Engineer: The target is a Knr4/Smi1-like domain-containing protein from Pseudoduganella lutea, possibly just one domain of it.

Target sequence: MPNDMKFSSPDRKITESDINSVEATIGLLFPSVLRRQYLQSNGGVPEPYVYEDACIDTVVCEFIPIISDRGRCTAVSMYQNLVLDKGIVFLSYFPFAIDGGGDYFFADCSTEIAEVSFFSGELRSLIPLSIGISEFWMKLKPE

Starting minibinder: RRIRIRPRKSIDDNNVYIYVRAERVGGGGDYRYVEALKDAVVELLERGELPAALRNRRVNADEDEVILTVKLKVPREDAERSVEVLRARLEAQ

Backbone model:
């Protein structure tokens, strides 16, 4: 994970064993790059937080924890609801962040780089950002 | 304590999003300020003082911070005036 990004208010620290249990529960294996993100920070509010490219111009409100000691909604529960129950995206897509408008960023776990897409509630569809999660991190900028 | 109001590109070329982001650091008991800001935005909309559609509002609160984000969609020609109206109302809070 890039060294100039900070997360405030992360949820509890998690272990490799925690991640293995999550993967077993949801039936999805995380690419190494996404696994490392959760080991370094289990959710939190990013700084910097602006994402702008040719396709979208938004703010990242929160990276979503996969396990919570604070009673927060987790990315696991969001995956179960949005992907498994409602089927709004393919099964390999995992929700890792929420924008300021309540729309989700998904990582495609079938790819080594965890390719990022943005689900627009306005369009009711995915907008591929054509970058992996590491580049997504590096593209976040301050206001 | 800190309020940022920023127009941003929307998917629709005739419109912009306006994001209102307000932060109160150290604010477990101070969520009321952020809720009052949210209520102020809703009041402006209900009175018709903004030509905006509310797209979402979100309060993210824990022991370290309280963060409000409001996403509005306005016609492009009204964006500058809408920012001025929002700033005046929210800074008076």
């Amino acid at each position: 994970m890039p060294n100039d990004m900070k997360f405030s208010s992360p949820d509890r620290k998690i272990t490799e064993s925690d991640i293995n249990s999550v993967e077993a529960t949801i039936g999805l294996l995380f690419p190494s790059v996404l696994r490392r993100q959760y080991l370094q920070s289990n959710g939190g509010v990013p700084e910097p937080y602006v994402y702008e490219d040719a396709c979208i111009d938004t703010v990242v409100c929160e990276f979503i924890p996969i396990i919570s000691d604070r009673g927060r909604c987790t990315a696991v529960s969001m995956y179960q609801n949005l992907v498994l129950d409602k089927g709004i995206v393919f099964l390999s897509y995992f929700p890792f962040a929420i924008d300021g408008g309540g729309d989700y960023f998904f990582a495609d776990c079938s790819t080594e780089i965890a390719e990022v897409s943005f689900f627009s509630g306005e369009l009711r569809s995915l907008i591929p950002l054509s970058i992996g999660i590491s580049e997504f991190w590096m593209k976040l900028k301050p206001e | 304590r800190r309020i940022r109001i920023r127009p941003r590109k929307s998917i629709d070329d005739n419109n912009v999003y306006i994001y209102v982001r307000a932060e109160r650091v150290g604010g477990g008991g101070d969520y009321r300020y952020v809720e009052a800001l949210k209520d102020a935005v809703v009041e402006l909309l209900e009175r018709g003082e903004l030509p905006a559609a509310l797209r979402n509002r979100r309060v993210n609160a824990d022991e370290d911070e309280v963060i409000l984000t409001v996403k509005l969609k306005v016609p492009r020609e009204d964006a500058e005036r809408s920012v001025e109206v929002l700033r005046a109302r929210l800074e008076a809070q």

Where is the site?

Analyst: Mostly on the target's strands and loops, including the stretch from Tyr49 to Glu62, the Ile98 to Gly101 segment, Glu122 and Glu143. Every structure and binding outcome here is computed, with none measured.

Engineer: The starting design is our first template, which any better variant replaces. The binder's Arg4 hydrogen-bonds to the target's Tyr49 and lies against Glu143; its Arg58 pairs with the target's Glu62 and touches Ile98. What does R4F with R58M do to predicted binding?

Analyst: It weakens predicted binding, and no reliable pose emerges. Losing two positive charges beside acidic residues may be why, though neither mutation is isolated.

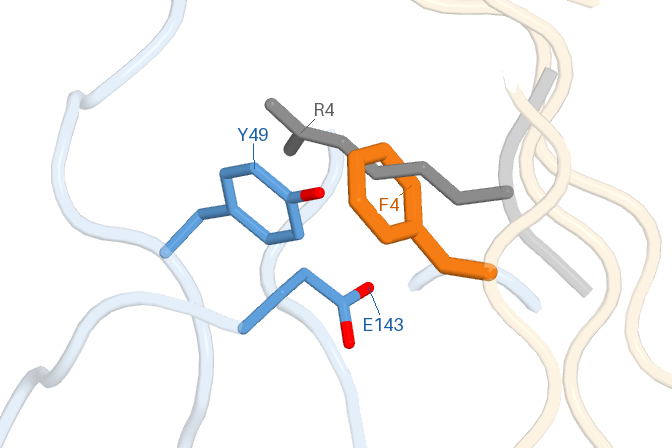
R4F laid onto the template's pose near Tyr49 and Glu143, with the old side chain gray, the new one orange and target residues blue. Here and below, any dashes link polar atoms that lie close in one sampled model; only those that persist from model to model count as bonds in the text.

Engineer: The binder's loop residue Lys9 hydrogen-bonds to the target's backbone at Asp53 and Ala54, and contacts Asp57. Its Ile11 touches the target's Leu123, and its Asn60 bonds to the target's Glu62. Could K9P, I11D and N60H cost it some grip?

Analyst: Yes, the predicted grip loosens sharply, and placement is uncertain. Proline lacks lysine's hydrogen-bond donors and aspartate suits leucine poorly, so several causes are plausible.

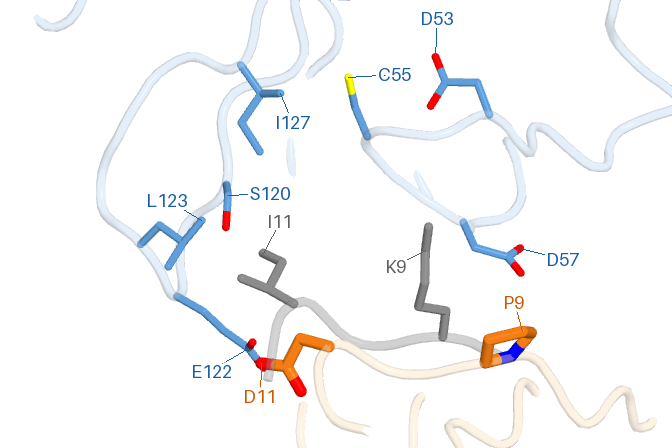
K9P and I11D near the target's Asp53, Asp57 and Leu123.

Engineer: Would K9D alone, at that same backbone contact, be expected to raise or lower binding?

Analyst: The prediction is that it lowers it greatly; the model finds no convincing pose. Aspartate's side chain cannot donate those hydrogen bonds and probably repels the target's Asp53 and Asp57.

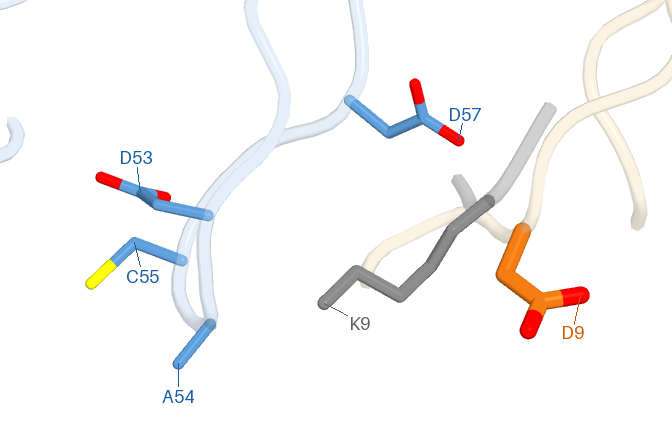
K9D laid onto the template's pose beside the target's Asp53, Ala54 and Asp57.

Engineer: Arg8, on the binder's first strand, rests on the target's Val50, Thr58 and Val59 and forms salt bridges with Asp57 and Glu143. Give me a call on R8K: keep, cut, or indifferent?

Analyst: Cut; predicted binding worsens, with no dependable pose. Charge is preserved, so arginine's broad, flat guanidinium group probably matters for bridging both acids.

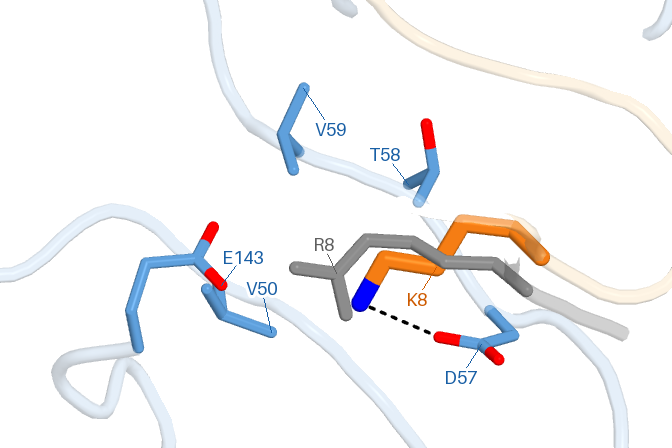
R8K among the target's Val50, Asp57, Thr58, Val59 and Glu143.

Engineer: The binder's Arg4 contacts the target's Tyr49 and Glu143, its Tyr17 hydrogen-bonds to the target's Glu122, and its Asp64 grazes the target's Ser9. What do R4Q, Y17L and D64Y do?

Analyst: They weaken predicted binding severely, leaving the pose unresolved. Losing arginine's charge or tyrosine's hydroxyl could contribute, as could the added bulk.

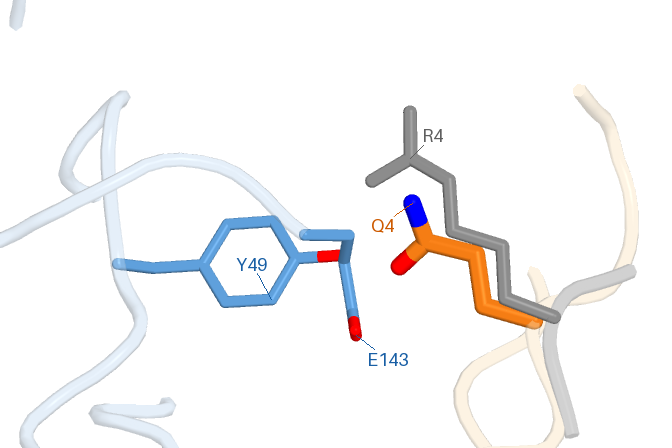
R4Q laid onto the template's pose near the target's Tyr49 and Glu143.

Engineer: The binder's Lys9 reaches the target's Asp53, Ala54 and Asp57. Could K9R cost some grip?

Analyst: No, the predicted grip tightens, and this becomes the template. Arg9 has the same partners, so contacts alone don't explain the gain. Its extra donors may suit the backbone carbonyls better.

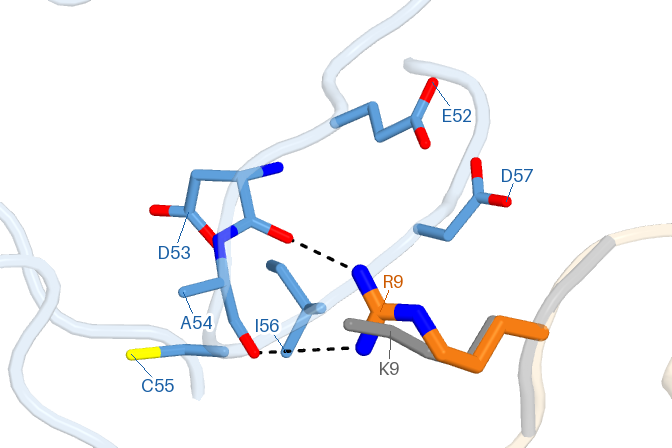
K9R beside the target's Glu52 to Asp57 stretch.

Engineer: Would R9L, replacing that arginine at the target's backbone, be expected to raise or lower binding?

Analyst: It is predicted to lower it substantially, with no trustworthy pose. Like aspartate, leucine has neither positive charge nor side-chain donors, which this acidic loop seems to need.

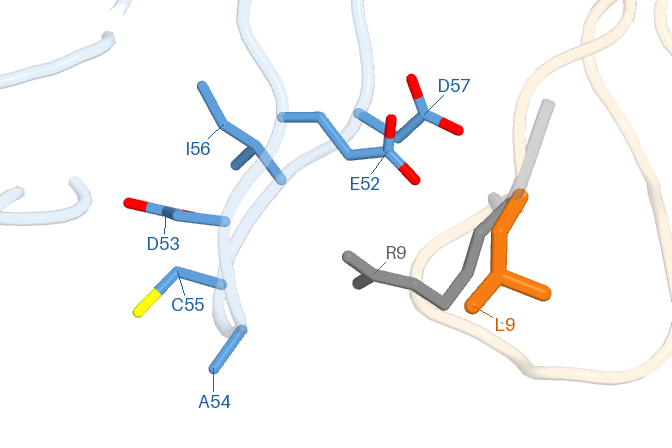
R9L beside the target's Glu52 to Asp57 stretch.

Engineer: On the binder's third strand, Asn56 touches the target's Gly101 and Asn60 hydrogen-bonds to the target's Glu62. Keep, cut, or indifferent on N56G with N60A?

Analyst: Keep; predicted binding improves, and both join the template. The smaller residues only brush the target. Meanwhile the binder's Arg55 meets the target's Glu122 and its Lys71 pairs with the target's Asp99, although its Arg8 leaves the target's Thr58. Trimming may let the sheet settle differently, but neither mutation can take sole credit.

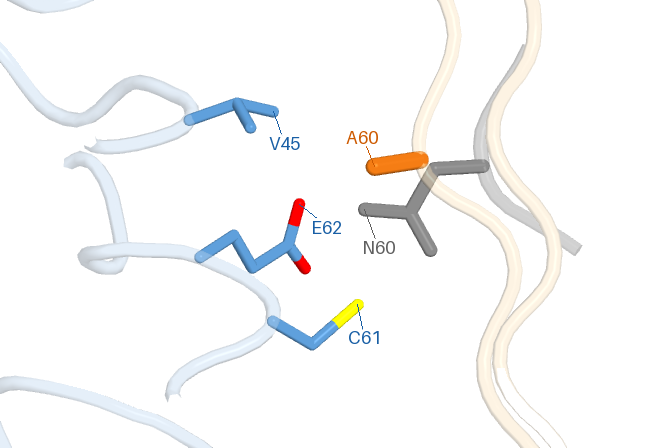
N60A near the target's Val45, Cys61 and Glu62.

Engineer: The binder's Tyr17 bonds to the target's Glu122, and its Ala61 skims the target's Ser9. What do Y17Q and A61L do?

Analyst: They weaken predicted binding greatly. The pose shifts: the binder's Gln17 bonds to the backbone of the target's Gly101, and its Leu61 finds no steady partner. Its Arg4 and Arg6 lose contacts with the target's Glu143, and its Arg8 leaves the target's Val50. One new hydrogen bond apparently cannot compensate.

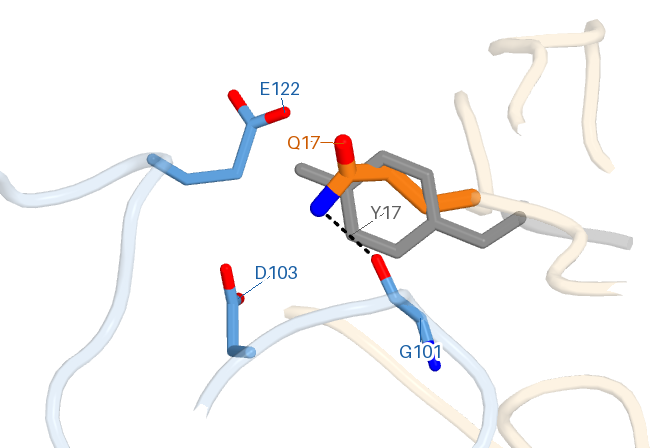
Y17Q near the target's Gly101, Asp103 and Glu122, with the old binder laid onto the new pose.

Engineer: The binder's Arg8 bridges the target's Asp57 and Glu143, and its Ala61 sits by the target's Ser9. Could R8E with A61I cost some grip?

Analyst: Yes, the predicted grip loosens drastically, and no clear pose remains. Glutamate between two acids is the likely problem, though isoleucine may contribute.

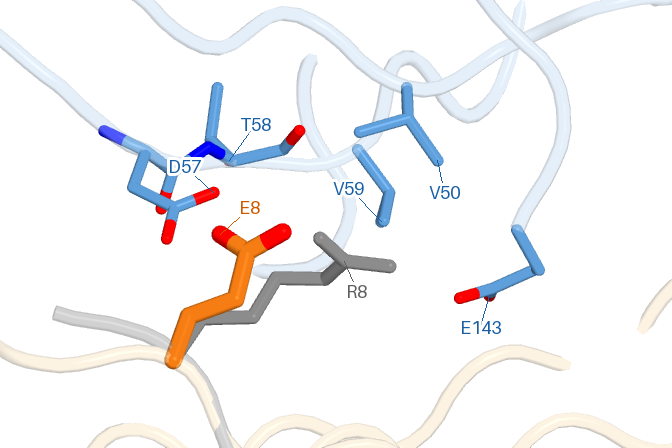
R8E laid onto the template's pose near the target's Asp57 and Glu143.

Engineer: Arg21, on the binder's second strand, leans on the target's Tyr49. Would R21E be expected to raise or lower binding?

Analyst: Lower it considerably, by the prediction. The binder's Glu21 hardly reaches that tyrosine, and contacts elsewhere reshuffle, with its Arg55 leaving the target's Glu122. Shorter reach and negative charge against an acidic surface could both hurt.

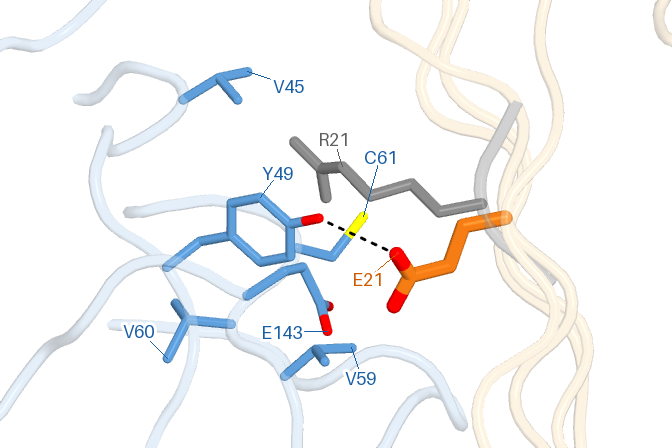
R21E near the target's Tyr49, Val59 and Glu143.

Engineer: The binder's Arg9 holds the target's backbone around Asp53. Its Tyr19 hydrogen-bonds to the target's Thr58 and covers Val59 and Gly100, and its Asp62 bonds to the target's Ser9. Your call on R9V, Y19N and D62Y?

Analyst: Cut; predicted binding is much worse and the placement unreliable. Valine resembles the earlier leucine in lacking side-chain donors, but losing the ring or adding bulk may also matter.

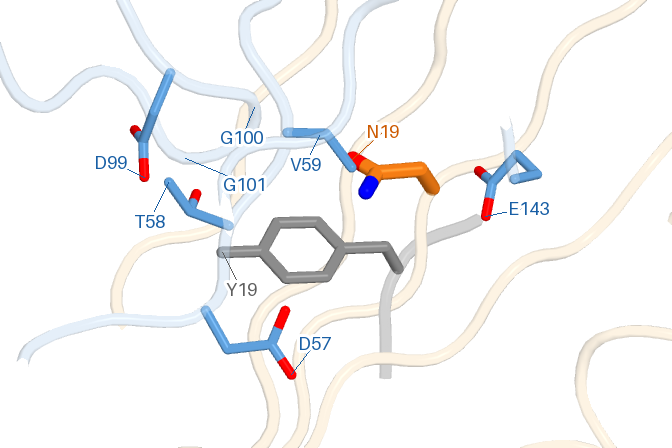
Y19N laid onto the template's pose near the target's Thr58, Val59 and Gly100.

Engineer: The binder's Ile11 touches the target's Glu122 and Leu123, its Tyr17 bonds to that glutamate, and its Lys71 pairs with the target's Asp99. What do I11R, Y17V and K71E do?

Analyst: They weaken predicted binding heavily, without a credible pose. Hydrophobic packing, a hydrogen bond and a salt bridge are all at stake, so blame can't be assigned.

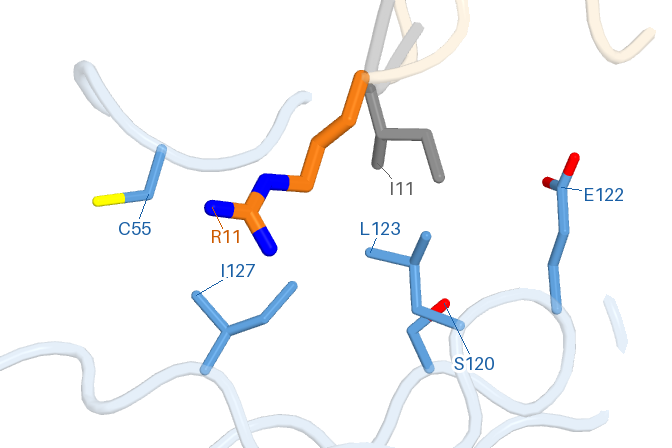
I11R near the target's Glu122 and Leu123.

Engineer: The binder's Tyr19 covers the target's Thr58, Val59 and Gly100, while its Ala61 grazes the target's Ser9. Could Y19R with A61L cost some grip?

Analyst: Yes, the predicted grip loosens greatly, and the pose is uncertain. Flexible arginine may replace a ring poorly, but A61L also appeared in an earlier weakened variant.

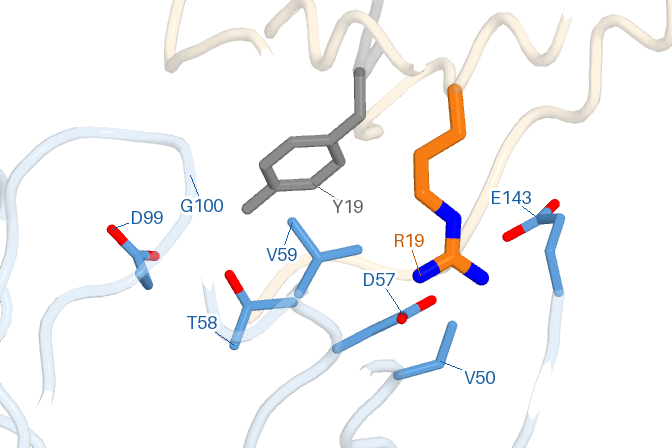
Y19R near the target's Thr58, Val59 and Gly100.

Engineer: The binder's Arg58 pairs with the target's Glu62 and lies along Cys61 and Ile98; its Ile67 touches the target's Val45. Would R58L with I67M be expected to raise or lower binding?

Analyst: The pair is predicted to lower it steeply, with no settled pose. Like methionine earlier, leucine cannot form the salt bridge, though neither replacement comes alone.

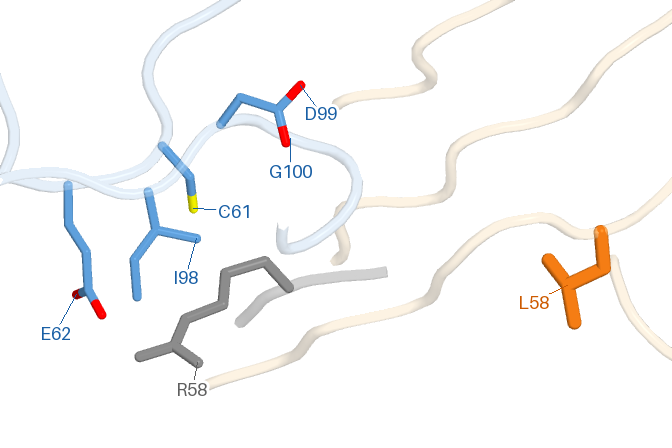
R58L laid onto the template's pose near the target's Cys61, Glu62 and Ile98.

Engineer: The binder's Arg9 bonds to the target's backbone, its Ile11 touches the target's Leu123, and its Ala60 brushes the target's Glu62. Keep, cut, or indifferent on R9H, I11V and A60E?

Analyst: Cut; predicted binding falls a long way, and placement is doubtful. Histidine is shorter and mostly neutral, valine offers less packing, and the new glutamate would face an acid. Any could contribute.

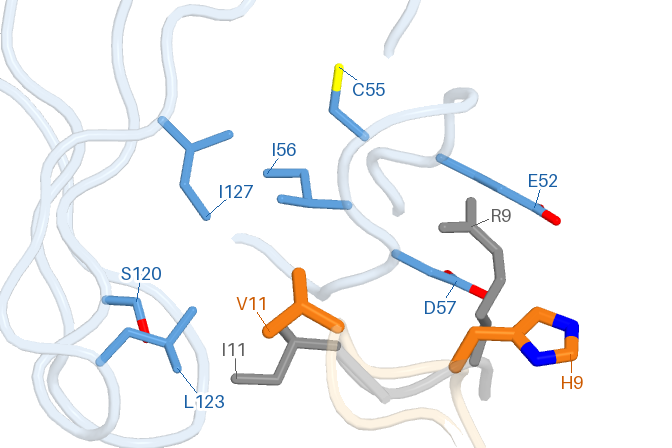
R9H and I11V near the target's Glu52, Asp57 and Leu123.

Engineer: The binder's Tyr19 bonds to the target's Thr58, its helix residue Glu43 has no steady partner, and its Asp62 bonds to the target's Ser9. What do Y19F, E43R and D62S do?

Analyst: They strengthen predicted binding, and all enter the template. The binder's Phe19 keeps the ring packing without the hydrogen bond, its Ser62 keeps the serine contact, and its Arg43 stays clear. Its Arg8 regains the target's Thr58, and its Arg6 lies against the target's Glu143. A more positive binder may suit this acidic site, but the contributions are inseparable.

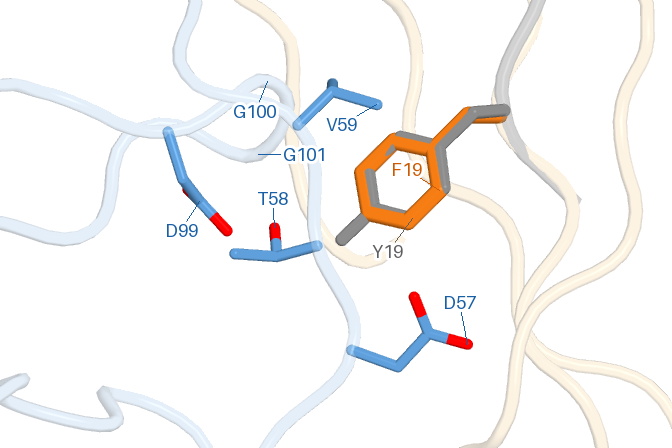
Y19F near the target's Thr58, Val59 and Gly100.

Engineer: Which design is best overall?

Analyst: That last variant, carrying K9R, Y19F, E43R, N56G, N60A and D62S. It is predicted to bind far better than the start, with a confidently modelled interface.

Final sequence: RRIRIRPRRSIDDNNVYIFVRAERVGGGGDYRYVEALKDAVVRLLERGELPAALRGRRVAASEDEVILTVKLKVPREDAERSVEVLRARLEAQ

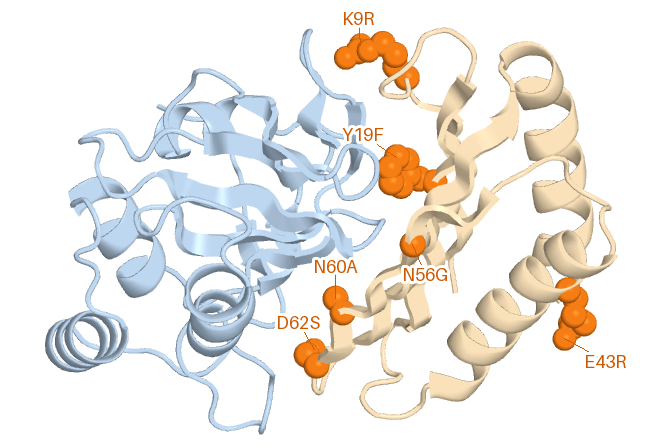
The final complex, target pale blue and binder pale orange, with side chains that differ from the start as orange spheres.

Engineer: What does this target want from a binder?

Analyst: The predictions favor arginine at binder positions 8, 9 and 21. The first bridges the target's Asp57 and Glu143, the second bonds to its backbone and now pairs with Glu52, and the third rests on Tyr49.

With less certainty, since these changed only in groups, they favor an aromatic ring at binder position 19, Ile11 and Tyr17 by the target's Leu123 and Glu122, positive residues at binder positions 4, 58 and 71, and small ones at 56, 60, 61 and 62. They argue against acids facing this largely acidic surface, and against replacing the binder's charged anchors with hydrophobic side chains.